Engineer: The target is glycogen synthase, from Tetrapoda: MPLVRSLSVTSLNGLPQWDGEDLPVEDLLLFEVSWEVTNKVGGICTVIQTKAKTTLDEWGENYFLLGPYFEHNVKTQVELCEPPNAAVKKAMDVIKANGYQVHFGRWLIEGSPYVVLFDIASAAWNLDRWKGEFWEASHIGIPYHDREANDALIFGSLTAWFLKEVLCLGLASSSLFLTARVHLGSSSPLGLR

The starting minibinder is: DIMFSLFQEMLESLIVGNWRVKLQFIFYDEDREVVVRVVRDAKTGEYTVTVVAGDDVKEFLPKNEEELEEALDYIRDNYF

Predicted structure:
Amino acid sequence: MPLVRSLSVTSLNGLPQWDGEDLPVEDLLLFEVSWEVTNKVGGICTVIQTKAKTTLDEWGENYFLLGPYFEHNVKTQVELCEPPNAAVKKAMDVIKANGYQVHFGRWLIEGSPYVVLFDIASAAWNLDRWKGEFWEASHIGIPYHDREANDALIFGSLTAWFLKEVLCLGLASSSLFLTARVHLGSSSPLGLR
Amino acid sequence: DIMFSLFQEMLESLIVGNWRVKLQFIFYDEDREVVVRVVRDAKTGEYTVTVVAGDDVKEFLPKNEEELEEALDYIRDNYF
């Protein structure tokens, strides 16, 4: 068991601030992950939309939302474009080279934040492999008929892989910097227990 | 907890290199927020893992990959 130490709750809410010298702004990326990005099924979509402009004002070009791709939603809500960030582009290219569909654009809400959208339905051909890997890692079995768990596994696997590729492509700088905000809302597959 | 478990596996797969690591994951829903921060000093290879959930703050000082996995397992089991 590693050493465990409780910190005082009165110091920076228990987390040390990242030093500006240790974390150049241009090297820090913020990813916000939600089933409801461009896909309103509950209240989380509104929460994200309400705060996106403020987050964009702080993070600028380094802020990306990750969500599922649904053509019907994207047609009216997203302006597709090429990713300007090189690590994001290369990570998406790796995913595409492996036979998966991923799309980049701007979500047409206040602030027009960047979105990376993963096509869940077209990735179902790999679902059984991901289930086997997940069982080996967690000993949690997912029944074949549990659509919400299936969607969560596909979406989670694609997003974790994408983030890993972004980080791995940044290794040329000998540093890995990333913050991810992950919504576990009760009205989405990500809230499964 | 599918998402945390997948992110845990991603983190564990990244450990092999000699990189300085500063990663922060913030998991939340309408009830609560759990922050997990992983830092690795490139020169010493030492990790610091911090979890924050409200007033509950814990810091782990894993010395190797096995202890890092144990710290993440603890966080999964007690916060997720």

Analyst: Every structure here is predicted, and every outcome is computed from those structures rather than measured.

Engineer: What does Tyr28→Glu/Val38→Ile/Pro62→Ala do to the binder?

Analyst: It is predicted to be beneficial, and becomes the parent, the design that further substitutions build on. In its loop, Glu28 gives up tyrosine's hydrogen bond to target Glu32, keeps the one to His183, and adds a salt bridge to Arg181. Position 38 stays off the target, and position 62 only grazes target Pro2. The new charge pair is a plausible contributor, but this round cannot separate the substitutions.

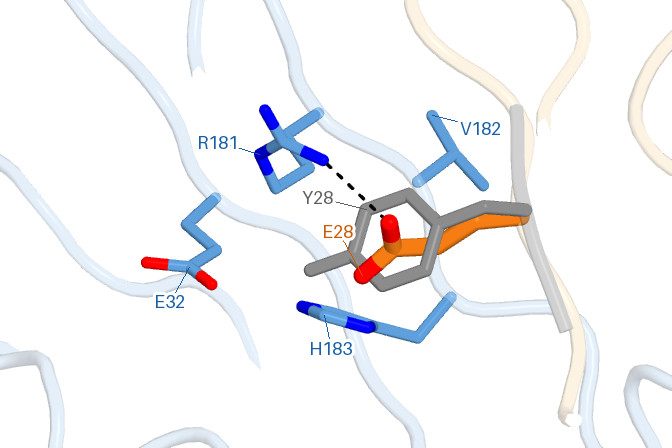
Tyr28→Glu beside target Glu32, Arg181 and His183, with the old side chain gray, the new one orange and target residues blue. These views use one predicted model apiece and draw its polar contacts as dashes; only those that persist from model to model count as bonds in the text.

Engineer: And Met10→Ala, in the first helix?

Analyst: That is predicted to be strongly deleterious, so the parent stays. Met10 lies against target Ala160 and Lys164, whereas alanine reaches only Ala160. A long, flexible nonpolar side chain probably fills space along the target helix that a methyl group leaves empty.

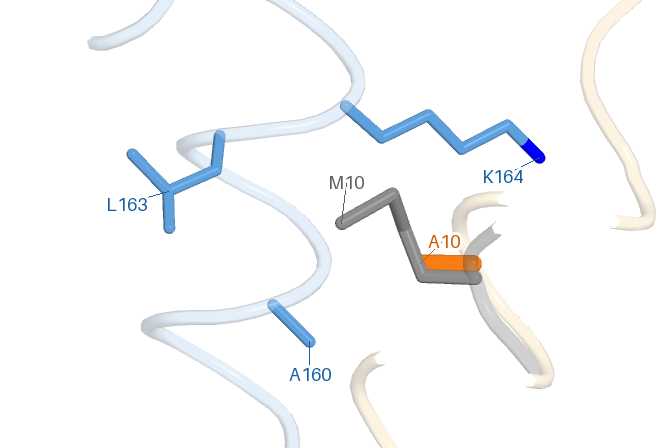
Met10→Ala near target Ala160, Leu163 and Lys164.

Engineer: What about Val21→Ile/Gln24→Glu/Val39→Lys?

Analyst: The set is predicted to destabilize the complex greatly, and is dropped. In the binder's first strand, Ile21 largely loses valine's contact with target Leu176. Glu24 loses glutamine's packing with target Pro16, Trp18 and Thr179, and its backbone bond to Ala180. Position 39 stays marginal to target Trp18. The strand pairing seems to loosen, though no single substitution can be blamed.

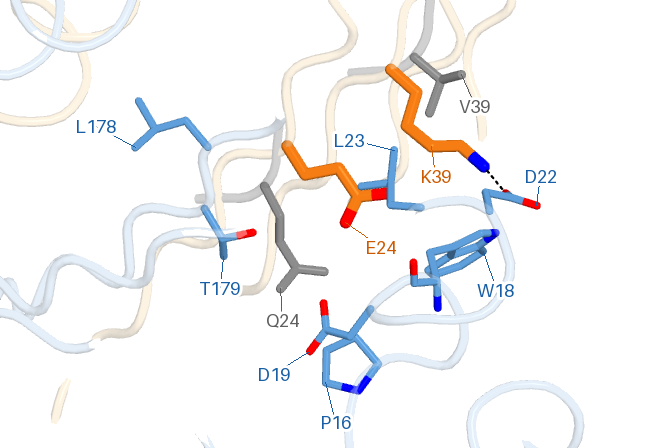
Gln24→Glu and Val39→Lys near target Pro16, Trp18, Leu178 and Thr179.

Engineer: How does Leu6→Tyr/Leu14→Met/Glu59→Asp fare?

Analyst: It is predicted to be very harmful, and is not kept. Tyr6 retains leucine's target neighbours Phe134, Leu153 and Gly156, adding a hydrogen bond to the Leu153 backbone. Met14 still meets target Leu167, and Asp59 still pairs with Arg5. However, binder Ile2 loses target Ala149 and Ala152, and binder Phe7 loses Thr159. The bulkier ring may displace the helix, although the other substitutions could contribute.

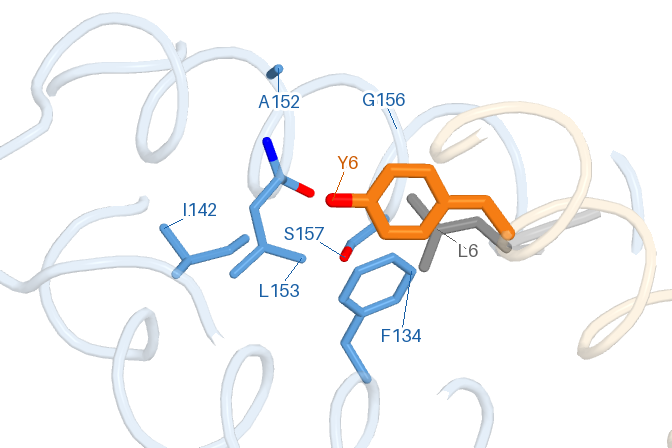
Leu6→Tyr among target Phe134, Leu153 and Gly156.

Engineer: What happens with Ser13→Leu?

Analyst: A large destabilization is predicted, so serine stays. At the end of the first helix, Ser13 hydrogen-bonds to target Lys164. Leucine has no hydroxyl to accept that bond and finds no lasting contact instead, which suggests that this spot suits a small polar residue.

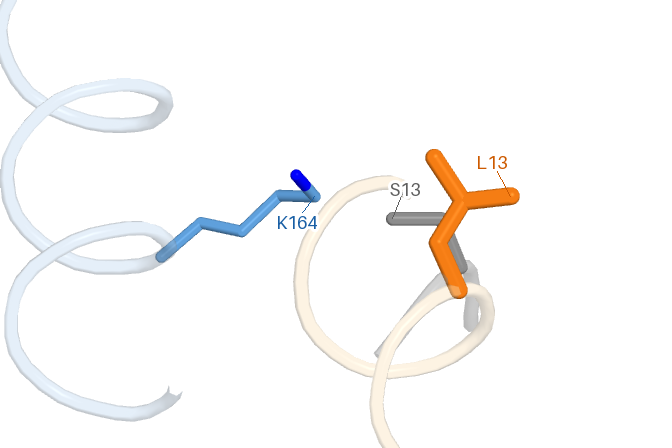
Ser13→Leu beside target Lys164.

Engineer: And Asp1→Met, at the binder's N-terminus?

Analyst: This is predicted to be helpful, and makes the new parent. Aspartate only brushes target Leu184, while methionine settles against both Leu184 and Arg193. Binder Glu30 also gains contacts with target Gly185 and Ser186. A nonpolar chain probably suits the leucine and the aliphatic part of the arginine, helping to hold the target's C-terminal loop.

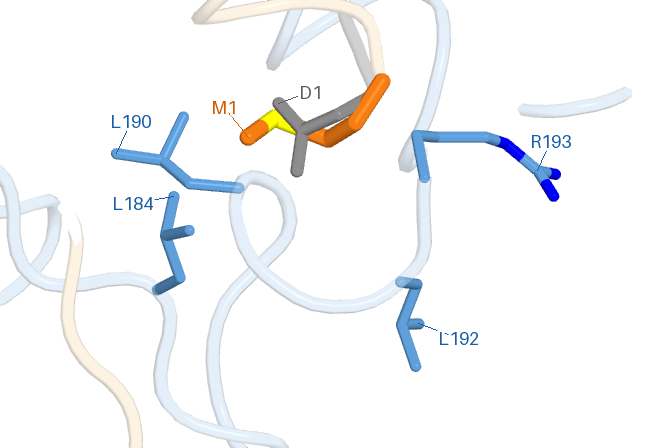
Asp1→Met near target Leu184, Leu190, Leu192 and Arg193.

Engineer: What comes of Gln24→Glu/Lys58→Ile/Phe80→Leu?

Analyst: The combination is predicted to be deleterious, leaving the parent unchanged. Glu24 forms a salt bridge with target Arg181, and its backbone partners move from Leu178 and Ala180 to Ala180 and Val182, a shift in strand register. Binder Trp19 and Arg20 lose target Ser174, and Val21 loses Leu176. Position 58 stays peripheral and position 80 makes no lasting contact, so the cause is unclear.

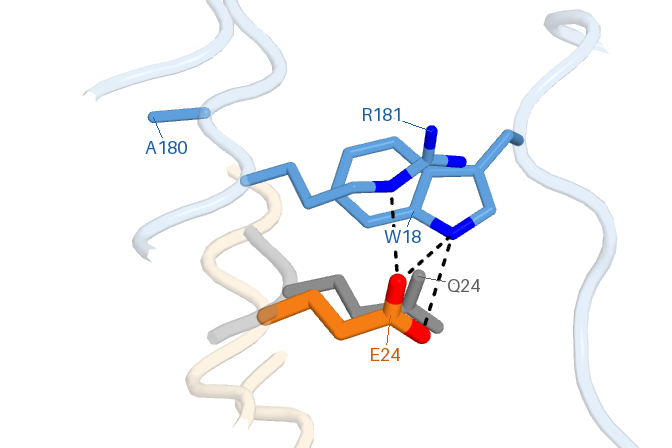
Gln24→Glu near target Trp18, Ala180 and Arg181, with the old binder laid onto the new pose.

Engineer: And Gln24→Glu/Phe27→Asp/Lys58→Ile?

Analyst: That set is predicted to stabilize the complex, and is carried forward. Glu24 again takes the shifted register and pairs with target Arg181. Asp27 gives up phenylalanine's packing with target Val182 and Leu184, while Ile58 remains peripheral. Binder Arg20 now bonds to the backbone of target Leu178, and Val21 meets Leu167.

The previous round had the same Glu24 and Ile58, so the difference lies in adding Asp27, keeping Phe80, or both. Perhaps the shifted strand no longer has a good place for a ring at position 27.

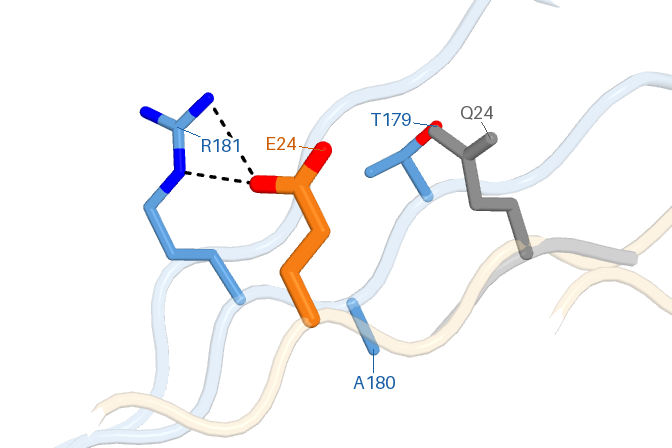
Gln24→Glu near target Thr179, Ala180 and Arg181, with the old binder laid onto the new pose.

Engineer: What does Ile58→Leu change?

Analyst: It is predicted to be neutral, and isoleucine stays. In the fourth strand, Ile58 skims target Val4 and Arg5, whereas leucine rests against Ser6. These similar side chains seem interchangeable at the edge of the interface.

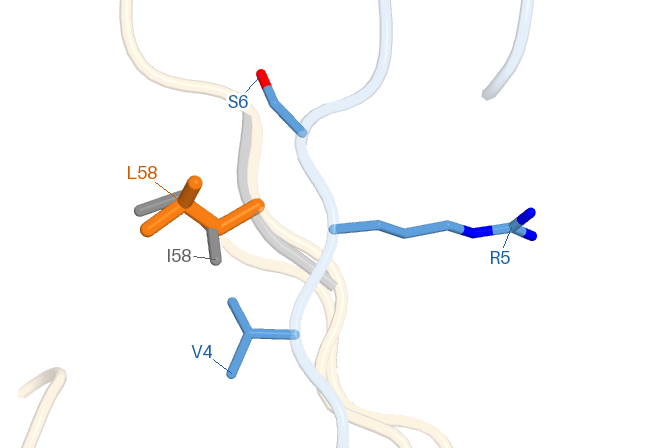
Ile58→Leu near target Val4, Arg5 and Ser6.

Engineer: How about reversing a charge with Arg20→Glu?

Analyst: The reversal is predicted to be harmless but no gain, so the parent stands. It removes arginine's salt bridge to target Asp22, its hydrogen bond to Gln17 and its contact with Leu23. The backbone bonds to target Leu176 and Leu178 survive, as does contact with Phe177. Strand pairing therefore appears to matter more here than charge.

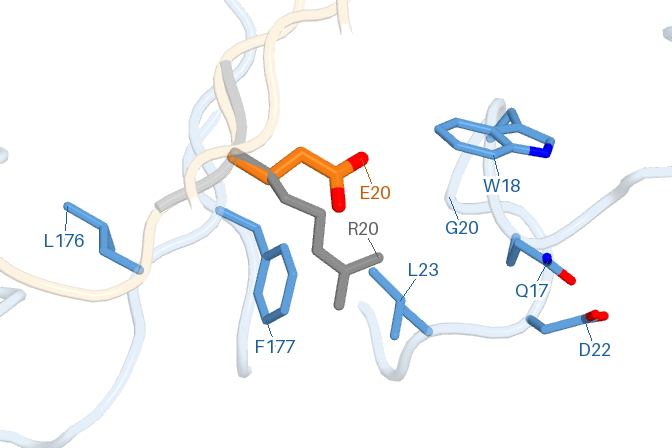
Arg20→Glu near target Gln17, Asp22, Leu176 and Phe177.

Engineer: What is the result of Val21→Leu/Glu28→Met/Leu61→Met?

Analyst: They are predicted to be harmful together, and are discarded. In the parent, Glu28 touches target Ile44 and hydrogen-bonds to His183 and the Gly185 backbone, all of which methionine loses. Leu21 trades target Leu167 for Leu178, and Met61 keeps its backbone bond to target Leu3 but not the packing. The lost polar bonds are a likely factor, though not an isolated one.

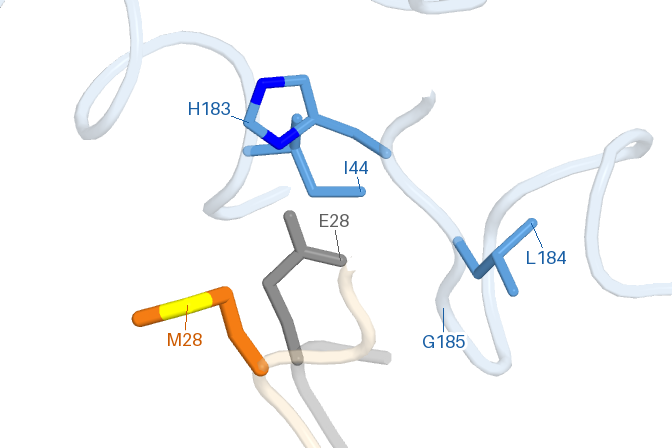
Glu28→Met near target Ile44, His183 and Gly185.

Engineer: And Glu9→Met/Val21→Ser/Leu61→Glu?

Analyst: This is predicted to be severely deleterious, so none is kept. Met9 adds target Phe134 to the existing contact with Ala137. But Ser21 scarcely reaches target Leu167, Glu61 loses both packing and backbone bonding with Leu3, and binder Arg20 loses its strand pairing. Polar residues facing these leucines may weaken both strand contacts by more than the helix gains.

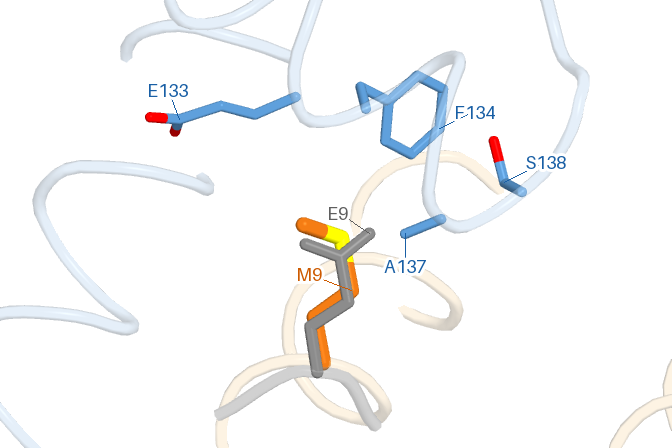
Glu9→Met near target Phe134 and Ala137.

Engineer: What if Ala62→Pro restores the starting residue?

Analyst: It is predicted to destabilize the complex markedly, and alanine remains. Either residue only grazes target Pro2, so local contacts do not explain the result. Farther away, binder Trp19 loses target Leu171, and Lys22 loses Asp19 and Phe177. Proline restricts the backbone and lacks an amide hydrogen, which might disturb the fourth strand. Alanine may thus have contributed to the first round's gain.

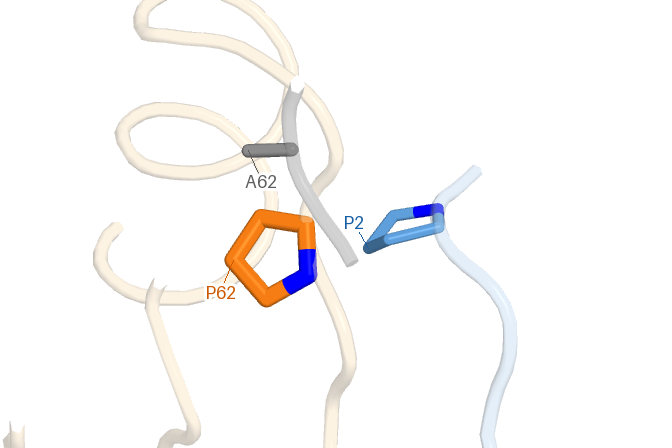
Ala62→Pro beside target Pro2.

Engineer: What about Met1→Ser/Glu28→Tyr/Ile58→Lys?

Analyst: The change is predicted to be deleterious, and the parent is retained. Ser1 loses methionine's contacts with target Ile140, Leu192 and Arg193. Tyr28 touches target Ile44 and Arg193 without glutamate's hydrogen bonds, and Lys58 sits clear of the target. The whole pose shifts, perhaps because the binder holds the target's C-terminal loop less well.

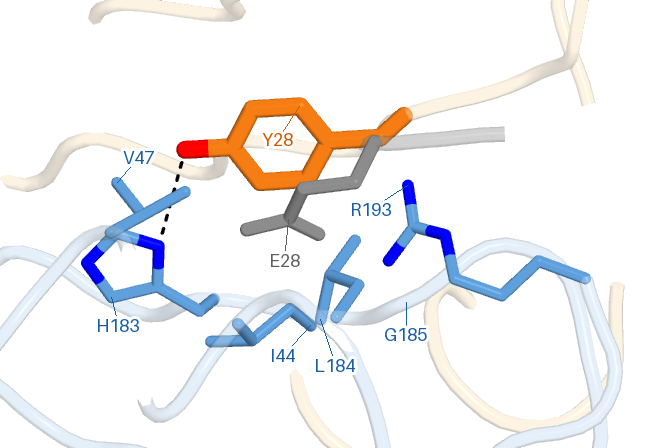
Glu28→Tyr near target Ile44, His183, Gly185 and Arg193.

Engineer: How does Glu24→Lys/Ile26→Ala/Ala62→Leu compare?

Analyst: Here the trio is predicted to be harmful, so it is set aside. Lys24 replaces the salt bridge to target Arg181 with a like charge, and Ala26 loses isoleucine's packing against that arginine. Both keep their backbone bonds, while Leu62 makes no lasting contact. Binder Glu28 also loses target His183. Backbone pairing alone seems insufficient here, although the individual costs are unknown.

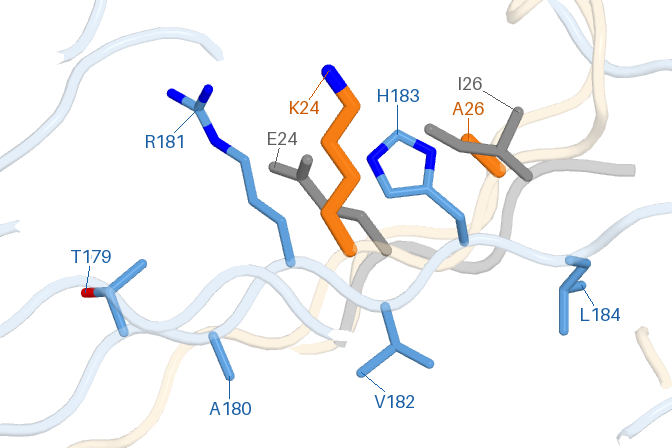
Glu24→Lys and Ile26→Ala along target Thr179, Arg181 and His183.

Engineer: And Met1→Ser/Trp19→His/Glu28→Tyr?

Analyst: These are predicted to destabilize the complex, and are not adopted. Ser1 hydrogen-bonds to the backbone of target Leu192 but loses Ile140 and Arg193. His19 leaves target Leu171 for Trp18, Asp19 and Phe177. Tyr28 keeps a hydrogen bond to target His183 but not to Gly185. Lost nonpolar contact could account for part of the decline, consistent with methionine's earlier benefit.

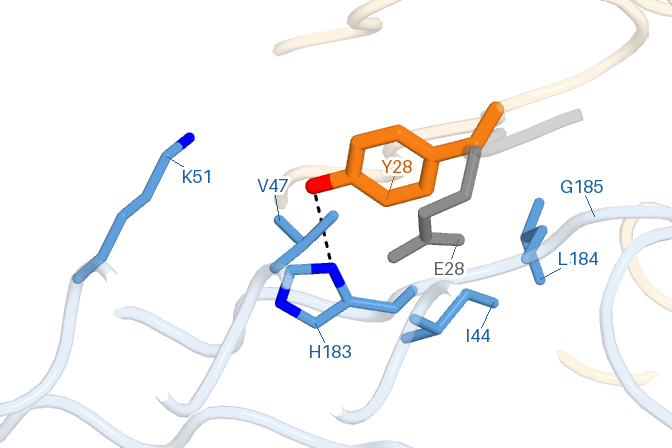
Glu28→Tyr near target Ile44, Val47, His183 and Gly185.

Engineer: Which design comes out best overall?

Analyst: The parent from round eight, carrying Asp1→Met/Gln24→Glu/Phe27→Asp/Tyr28→Glu/Val38→Ile/Lys58→Ile/Pro62→Ala. It is predicted to be far better than the start, with a confidently modelled interface.

Its sequence is: MIMFSLFQEMLESLIVGNWRVKLEFIDEDEDREVVVRIVRDAKTGEYTVTVVAGDDVIEFLAKNEEELEEALDYIRDNYF

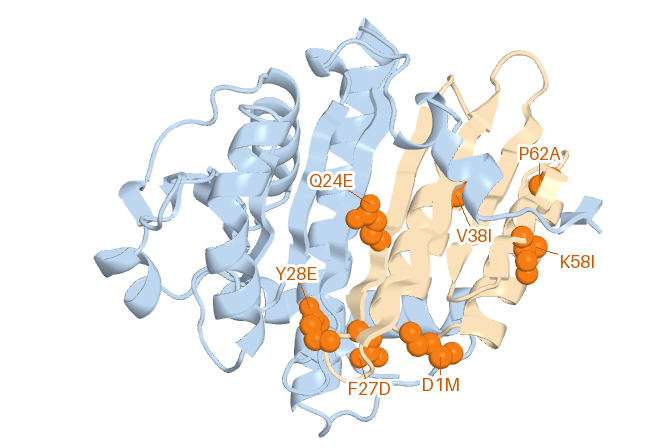
The whole final complex, with the target pale blue, the binder pale orange and side chains that differ from the start as orange spheres.

Engineer: What does this target want from a binder?

Analyst: The predictions favor a nonpolar helix face, with binder Ile2, Leu6, Phe7 and Met10 covering target Phe134 and the helix from Ala149 to Lys164. Single substitutions support a long side chain at position 10, a hydrogen-bonding serine at 13, and methionine over aspartate at 1.

They also favor backbone pairing with two target strands, Leu176 to Leu184 and Leu3 to Leu7. Along these, grouped substitutions suggest glutamates at binder positions 24 and 28 for target Arg181 and His183, and nonpolar residues at 21, 26 and 61. Position 20 tolerates a charge reversal, and 58 accepts isoleucine or leucine.

The predictions argue against alanine at 10, leucine at 13 and proline at 62. Less certainly, they disfavor a bulky ring at 6, a positive charge at 24, and polar side chains facing target Leu3 or Leu167.